The target is a nitroreductase family deazaflavin-dependent oxidoreductase from a Chloroflexota bacterium.

Target sequence: MMRSVYRSRIYRSWVPPLLRFFGPLHVRLYRALGGRLVGHLAQGGMPVLLLTTIGRSTRRERTRPIGFVPDGESWLVVGSNGALPRDPGWISNIRAHPSVFVELGRGRLAAHAAILQGPERERAWRTVASRYRFFETYQSAVRRELPLVRLRANPVS

The site is a largely hydrophobic helical stretch near the target's N terminus, together with neighbouring loops, a strand and part of a later helix. The binder is a 66-residue minibinder with three helices and a short tail.

Starting design: DKIISKMLEKMLLKFLEDVLKEAKDPEDQKKIRKMQKEVVKVFSSNDNILEKLILVIKVLNFFPPF

Backbone model:
């Protein structure tokens, strides 16, 4: 159980620069390869999508690769933020601008992001954590409740 | 490029060694050591910087950097 690693000062000092430098590389590789080879997490083979949000203060697009769980016609994503103590910036972006874009391999879909709360969050968390038990380890490593977001494609006109 | 390749390998092995020192569970230690071996194996090849970059992403995605 990797909790001792995720809580350690040394791991947490590595995470911000790794995300800053290699996040854009992952996005570029994902797009270039159509989601092949870098479209699943090593843990459990969890599939990865690209989430694009609008920066709350910068008004610029910010794209992140995120593991997801399909749930009906929507996708569940977790604001794990490397098991760091704070929520990822894209959570605050979604609060300000819930209209987002999703890339699933190839192509870009307009979507709506809803931060789940209450009984809906509880049910969705059980779905995520039962499929990928390592999310319980992430949750145990931080004091914050990990945000859980439902992404739903906008209706096609 | 050999310079970029050596920098990436050094960075990745240092990260994995730092993390290994913090891992208390023997099964987690085995996973980290396996990744260290894979990094050495792939980076000993002189052929393909793209393969090395993909490995960096895969190793980092074992940890939850999102």
């Amino acid at each position: 159980m990797m909790r001792s690693v995720y809580r350690s000062r040394i791991y947490r000092s590595w995470v911000p620069p790794l995300l800053r430098f290699f996040g854009p590389l992952h996005v570029r590789l994902y797009r270039a390869l159509g989601g092949r080879l870098v479209g699943h997490l090593a843990q459990g083979g969890m599939p990865v999508l690209l989430l694009t949000t609008i920066g709350r203060s910068t008004r610029r697009e910010r794209t992140r690769p995120i593991g997801f769980v399909p749930d009906g016609e929507s996708w569940l994503v977790v604001g794990s933020n490397g098991a760091l103590p704070r929520d990822p910036g894209w959570i605050s972006n979604i609060r300000a601008h819930p209209s987002v874009f999703v890339e699933l391999g190839r192509g870009r879909l307009a979507a709506h992001a809803a931060i789940l709360q209450g009984p809906e969050r509880e049910r969705a968390w059980r779905t995520v954590a039962s499929r990928y038990r390592f999310f319980e380890t992430y949750q145990s490593a931080v004091r914050r409740e990990l945000p859980l977001v439902r992404l739903r494609a906008n209706p096609v006109s | 490029d050999k310079i970029i390749s050596k920098m990436l390998e050094k960075m990745l092995l240092k990260f994995l060694e730092d993390v290994l020192k913090e891992a208390k569970d023997p099964e987690d230690q085995k996973k980290i050591r396996k990744m260290q071996k894979e990094v050495v194996k792939v980076f000993s090849s002189n052929d393909n910087i793209l393969e090395k970059l993909i490995l960096v992403i895969k190793v980092l995605n074992f940890f939850p950097p999102f």

At the start, binder helix 1 lies against target V5, I10, W14, L18 and F22, and helix 2 meets target M1 and M2. Helix 3 covers target F22, L25, H26 and L41, while the tail reaches target G82 and Y138. Every structure and outcome here is a model's prediction, not an experimental result.

The first variant makes two changes in helix 3, V56G and N61S. Binder V56 rests against target F22, while binder N61 hydrogen-bonds to target H26 and touches L41. With this pair, predicted binding improves, and the variant becomes the running best. Glycine gives up most of the contact with target F22, but serine keeps target L41 and hydrogen-bonds to the backbone of A42 and Q43. The shorter side chain may let the helix settle against this loop, though neither change is tested alone.

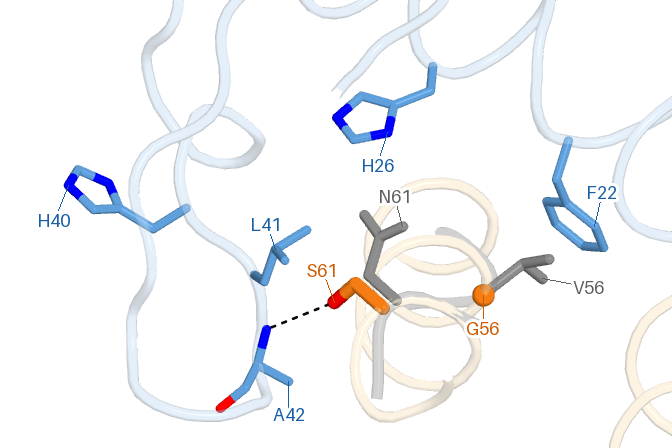
N61S and V56G beside target F22, H26, L41 and A42, with old side chains gray, new ones orange and target residues blue. Here and below, any dashes link polar atoms that lie close in one sampled model; the text counts only contacts that most of the models share.

Next come E22P and F66Y. In helix 1, binder E22 contacts target S4, V5, S8 and I10, while the terminal F66 lies against target L19, G23 and P65. For binding to the target, the pair is predicted to be neutral, and it is not kept. Proline preserves the glutamate's contacts, suggesting that the charge is dispensable. Tyrosine adds a hydrogen bond to target H26, perhaps offset by contacts lost with target M2 and S80.

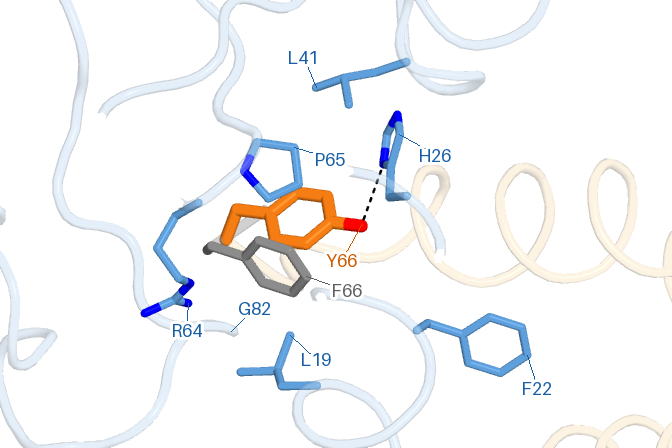
F66Y among target L19, H26, L41 and P65.

S5A and K24T alter a helix 1 serine with no steady target contact and a loop lysine that leans on target S4. With these changes, the modelled association seems to hold, and the running best stays. Threonine only grazes target S4, so that contact probably contributes little.

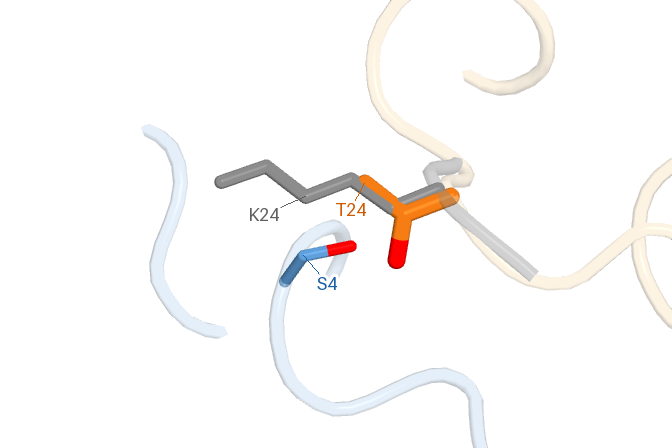
K24T beside target S4.

E22F, at the position facing target V5, S8 and I10, comes with P64T, P65M and F66I in the tail. Binder P64 touches target Y6, G82, A83 and Y138; binder P65 touches target L41, S80 and Y138; binder F66 reaches target L19. This variant probably binds as strongly, by prediction, and is set aside. Methionine reaches target M46 and F134, and isoleucine takes over the tail's backbone bonds to target N81 and G82. Helix 3 loses contacts with target V38, L41 and Q43, so gains and losses may cancel.

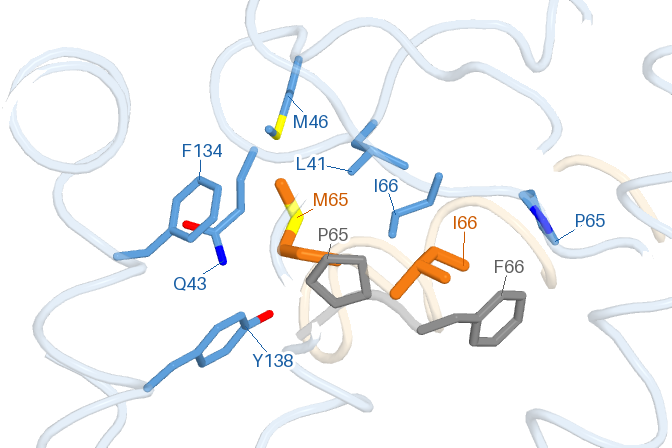
P65M and F66I with target L41, M46, P65, I66, F134 and Y138.

L60W and F63W enlarge two helix 3 residues, the leucine on target L18 and F22 and the phenylalanine on target M2 and Y11. With both tryptophans, computed binding weakens, and they are dropped. They add contacts with target L19 and Y6, but binder L50 leaves target L29 and binder S61 loses its bond to target Q43. The extra bulk may disturb the seating of the helix.

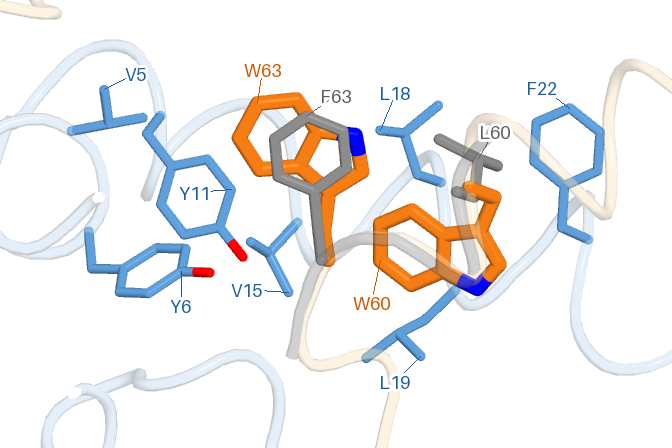
L60W and F63W against target Y6, Y11, L18, L19 and F22.

I57L and S61A also fall in helix 3. Binder I57 sits against target L25, H26 and V38, and binder S61 bonds to target A42 and Q43. For predicted binding, the pair is detrimental and is not kept. Leucine shifts toward target F22, away from L25 and V38. Alanine has no hydroxyl, and both hydrogen bonds to the loop vanish, a plausible cost that is not separated here from the leucine's effect.

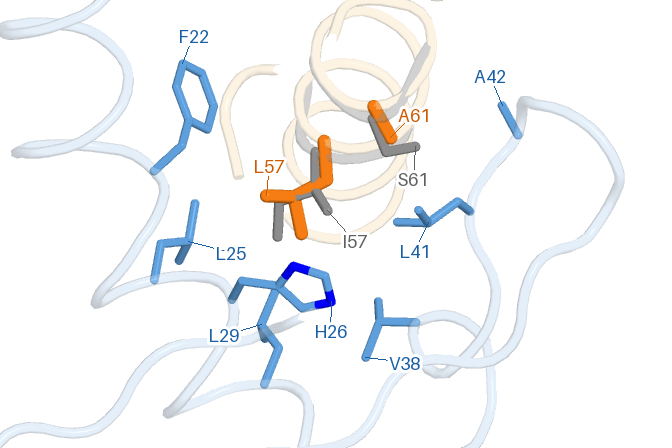
I57L and S61A near target F22, L25, H26, V38, L41 and A42.

Another variant combines E22Q, A23P, L53F and L60A. Binder E22 bonds through its backbone to target S4, which the adjacent binder A23 only brushes. Binder L53 covers target L25, and binder L60 covers target L18 and F22. With these changes, the modelled association seems to deteriorate, and the running best stands. Glutamine loses target S4 and I10, alanine no longer reaches target L18, and contacts with target M1 and M2 thin out. Loosening in either region could be responsible.

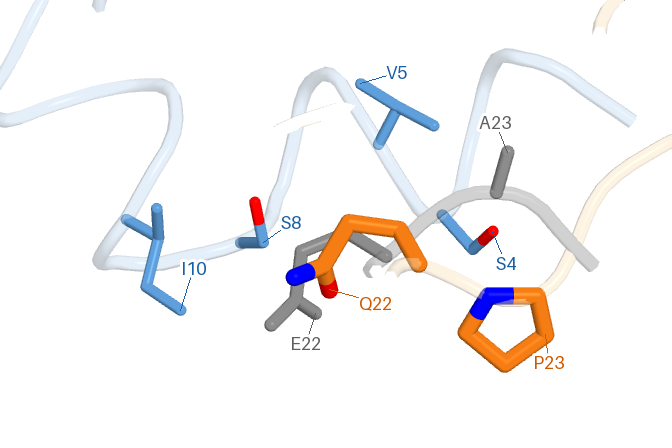
E22Q and A23P beside target S4, V5, S8 and I10.

E22D shortens the residue spanning target S4, V5, S8 and I10, while F63W enlarges the one on target M2 and Y11. This variant is expected to bind far less strongly and is discarded. Aspartate hydrogen-bonds to target S8 but loses S4 and V5, and tryptophan merely skims target Q43. Further losses at target M1, S4 and V5 suggest that the binder has slipped from the target's N terminus.

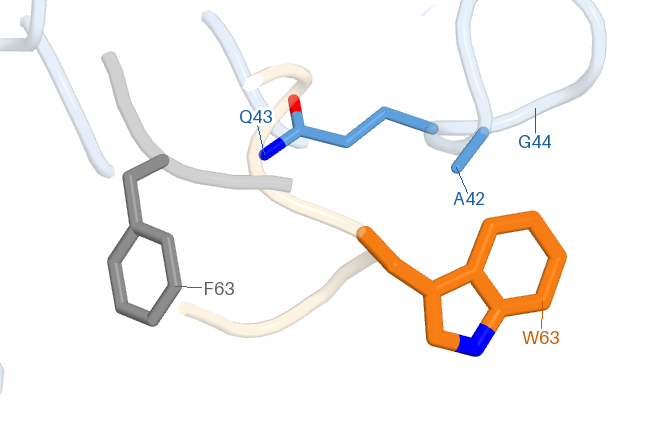
F63W near target A42, Q43 and G44, with the old binder laid onto the new pose.

E22V, L53Q, P64I and F66Y come together. Binder E22 lies on target V5, S8 and I10, and binder L53 on target L25. In the tail, P64 faces target Y6, G82 and Y138, and F66 faces target L19 and P65. With these changes, predicted binding improves, giving a new running best. Isoleucine moves onto target Y11, V15, L18 and L19, tyrosine hydrogen-bonds to target H26, and the backbone of binder F63 bonds to target Y6 and Y11. Valine and glutamine keep most of their predecessors' contacts. Burying isoleucine in a hydrophobic patch is a plausible gain, but no single change can be credited.

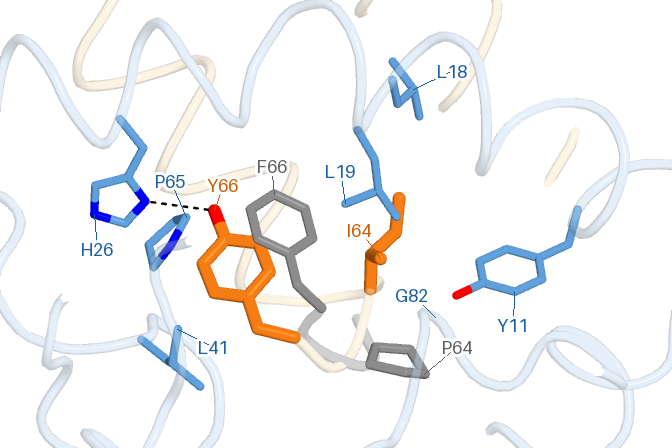
P64I and F66Y among target Y11, L18, L19, H26 and L41.

E27N and V42L alter helix 2 residues that make no lasting contact with the target. For computed binding, they are neutral and are not carried forward. The new side chains also stay off the interface, which probably explains the result.

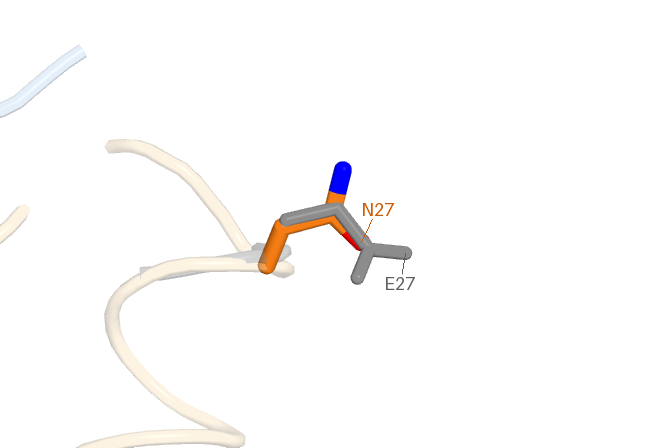
E27N, with no target residue close enough to draw.

I57L is now paired with F63V. Binder I57 touches target L25, H26, L29 and V38, while binder F63 touches target M2 and bonds through its backbone to target Y6 and Y11. With this pair, the predicted association seems to hold, and the running best is unchanged. Leucine again turns toward target F22. Valine keeps the bond to target Y6 and rests on Y11, suggesting that position 63 needs no aromatic ring.

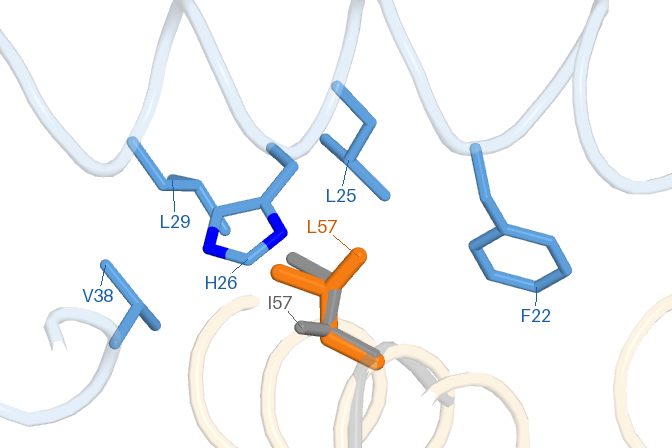
I57L among target F22, L25, H26, L29 and V38.

The next variant repeats I57L and F63V and adds Q53L and L60V. Binder Q53 lies on target L25, and binder L60 on target L18 and F22. It is predicted to bind about as strongly and is not kept. Binder L53 still meets target L25, binder V60 reaches only target F22, and helix 1 loses contacts with target F21 and F22. The contacts do not explain why these losses are tolerated.

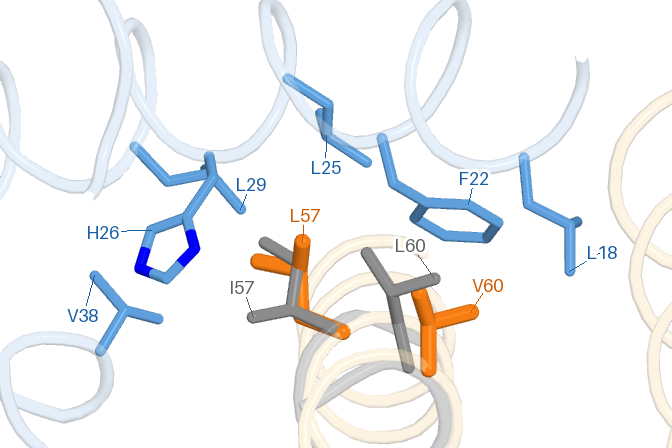
I57L and L60V against target L18, F22, L25 and H26.

F15M, K58E, F63M and P65F span the binder. F15 in helix 1 covers target W14 and L18, K58 hardly reaches target A42, and F63 meets target M2. Binder P65 nestles among target Y6, S80, G82, A83 and Y138. With these changes, modelled binding weakens sharply, and all are dropped. The new phenylalanine reaches target M46, F134 and F135 but lacks the backbone bond to G82, and binder M63 loses the bond to target Y6. A displaced tail may be the cause, although the charge reversal and F15M could contribute.

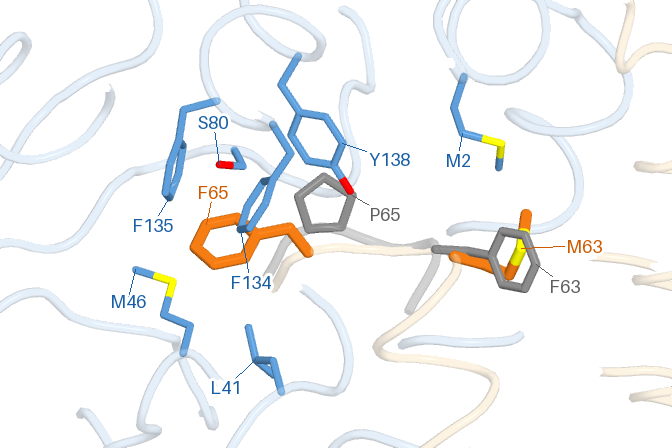
P65F and F63M with target M2, M46, F134, F135 and Y138.

L60V and F63V now appear by themselves, trimming the leucine on target L18 and F22 and the phenylalanine on target M2. For binding to the target, the pair is predicted to be beneficial, and it joins the running best. Binder V60 keeps both partners, V63 keeps its backbone bond to target Y6, and binder P65 now meets target Q43 and F134 and bonds to Y138. Smaller side chains may let the tail reseat. The same pair brings no gain alongside Q53L and I57L, so one or both of those changes appear to cancel the benefit.

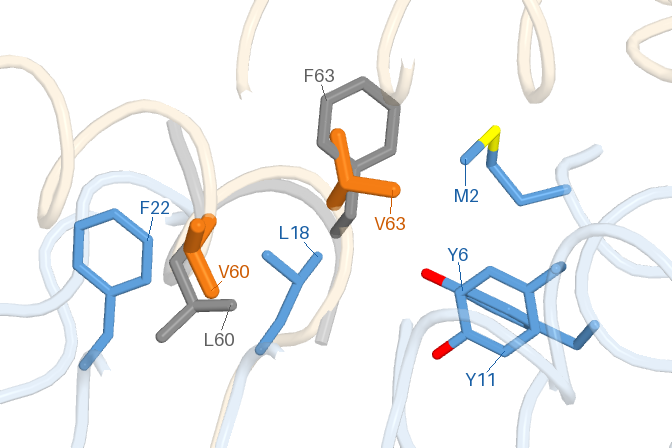
L60V and F63V near target M2, Y6, Y11, L18 and F22.

Q53M and V60A replace the glutamine on target L25 and the valine on target L18 and F22. With these changes, the computed association seems to deteriorate, and neither is kept. Methionine retains target L25, but alanine loses target L18, and binder S61 parts from target L41 and A42. Both variants with alanine at position 60 fare worse, suggesting that it is too small.

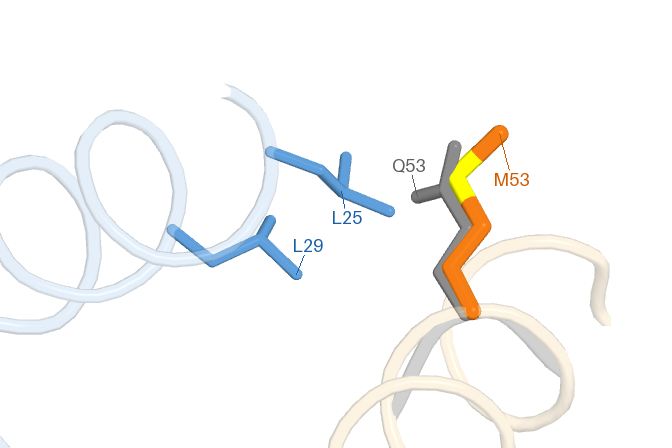
Q53M beside target L25 and L29.

V22A, Q53L, G56A and P65N follow. Binder V22 covers target V5, S8 and I10, Q53 meets target L25, G56 grazes target F22, and binder P65 lies on target Q43, F134 and Y138. The variant is expected to bind less strongly, so the running best stays. Binder A56 gains contact with target F22 and N65 bonds to target G82, but A22 loses target S8 and I10. Contacts with target F21 and F22 also drop from helix 1, whose looser fit may outweigh the gains.

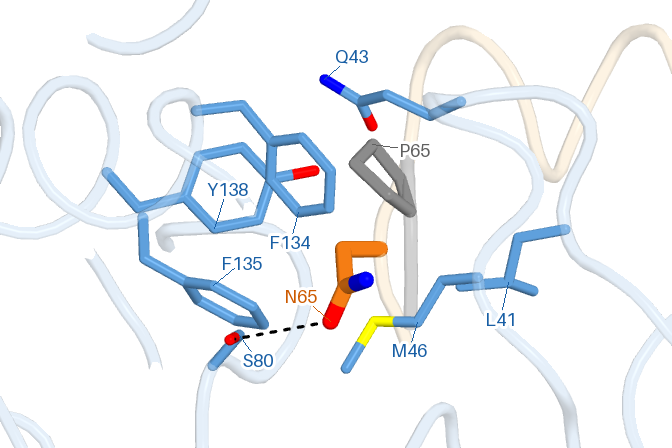
P65N among target Q43, F134, F135 and Y138.

Q53M, K58R, F62L and I64T alter helix 3 and the tail. Binder Q53 touches target L25, K58 brushes target L37 and A42, F62 holds target A42 and Q43, and I64 sits on target Y11, V15 and L18. With these changes, predicted binding weakens, and the variant is set aside. Arginine settles on target A42, but leucine loses target Q43, and threonine trades target Y11 and L18 for L19. Reduced cover of the loop and the hydrophobic patch is a possible reason.

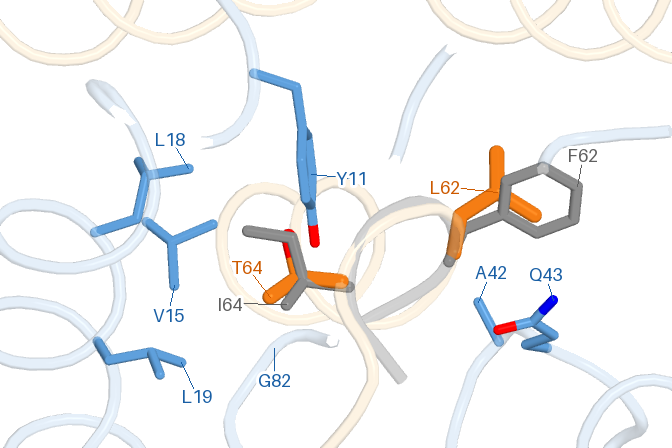
I64T and F62L with target Y11, V15, L18, L19, A42 and Q43.

D18F, V22H, I57Y and P65F each introduce an aromatic ring. Binder D18 hydrogen-bonds to target W14, V22 covers target V5, S8 and I10, I57 meets target L25 and H26, and binder P65 meets target Q43, F134 and Y138. For modelled binding, the set is strongly detrimental and is discarded. Tyrosine bonds to the backbone of target V38 and H40, and F65 adds target L41. However, the bond to target W14 disappears and histidine makes only glancing contact, suggesting that this end of helix 1 lifts away.

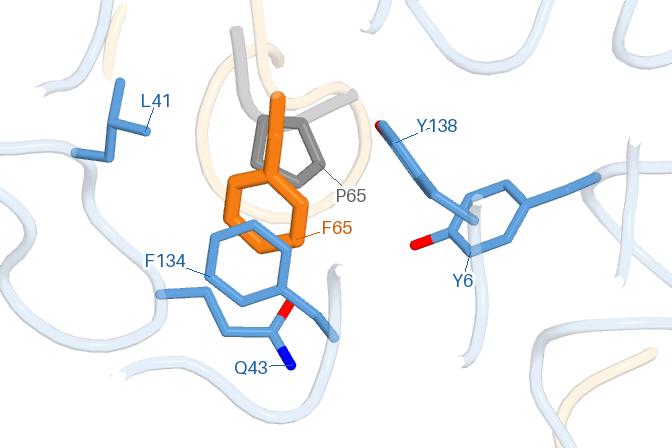
P65F beside target Y6, L41, Q43, F134 and Y138.

The best design overall carries E22V, L53Q, V56G, L60V, N61S, F63V, P64I and F66Y. It is predicted to bind far better than the start, with a confidently modelled interface.

Final design: DKIISKMLEKMLLKFLEDVLKVAKDPEDQKKIRKMQKEVVKVFSSNDNILEKQILGIKVVSFVIPY

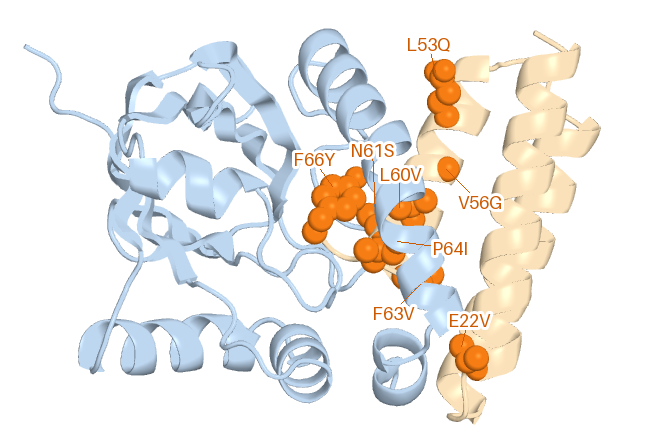
The whole final complex, with the target pale blue, the binder pale orange and side chains that differ from the start as orange spheres.

The predictions favor a closely fitted hydrophobic face edged with hydrogen bonds. In binder helix 1, M11 and F15 cover target W14 and L18, and D18 bonds to target W14. Position 22 accepts varied side chains that preserve contact with target S4, V5 and S8. In helix 3, the favored combination is glycine at 56, isoleucine at 57, compact valines at 60 and 63, and serine at 61 with phenylalanine at 62 against the target's L41 to Q43 loop. The favored tail has isoleucine at 64 on the hydrophobic patch, proline at 65 against target Y138, and tyrosine at 66 bonding to target H26.

The predictions disfavor variants with alanine at 60 or 61, tryptophan at 60 or 63, phenylalanine at 65, or a loosened hold on the target's N terminus. Because the changes come in groups, these preferences are firmer for combinations than for any single residue.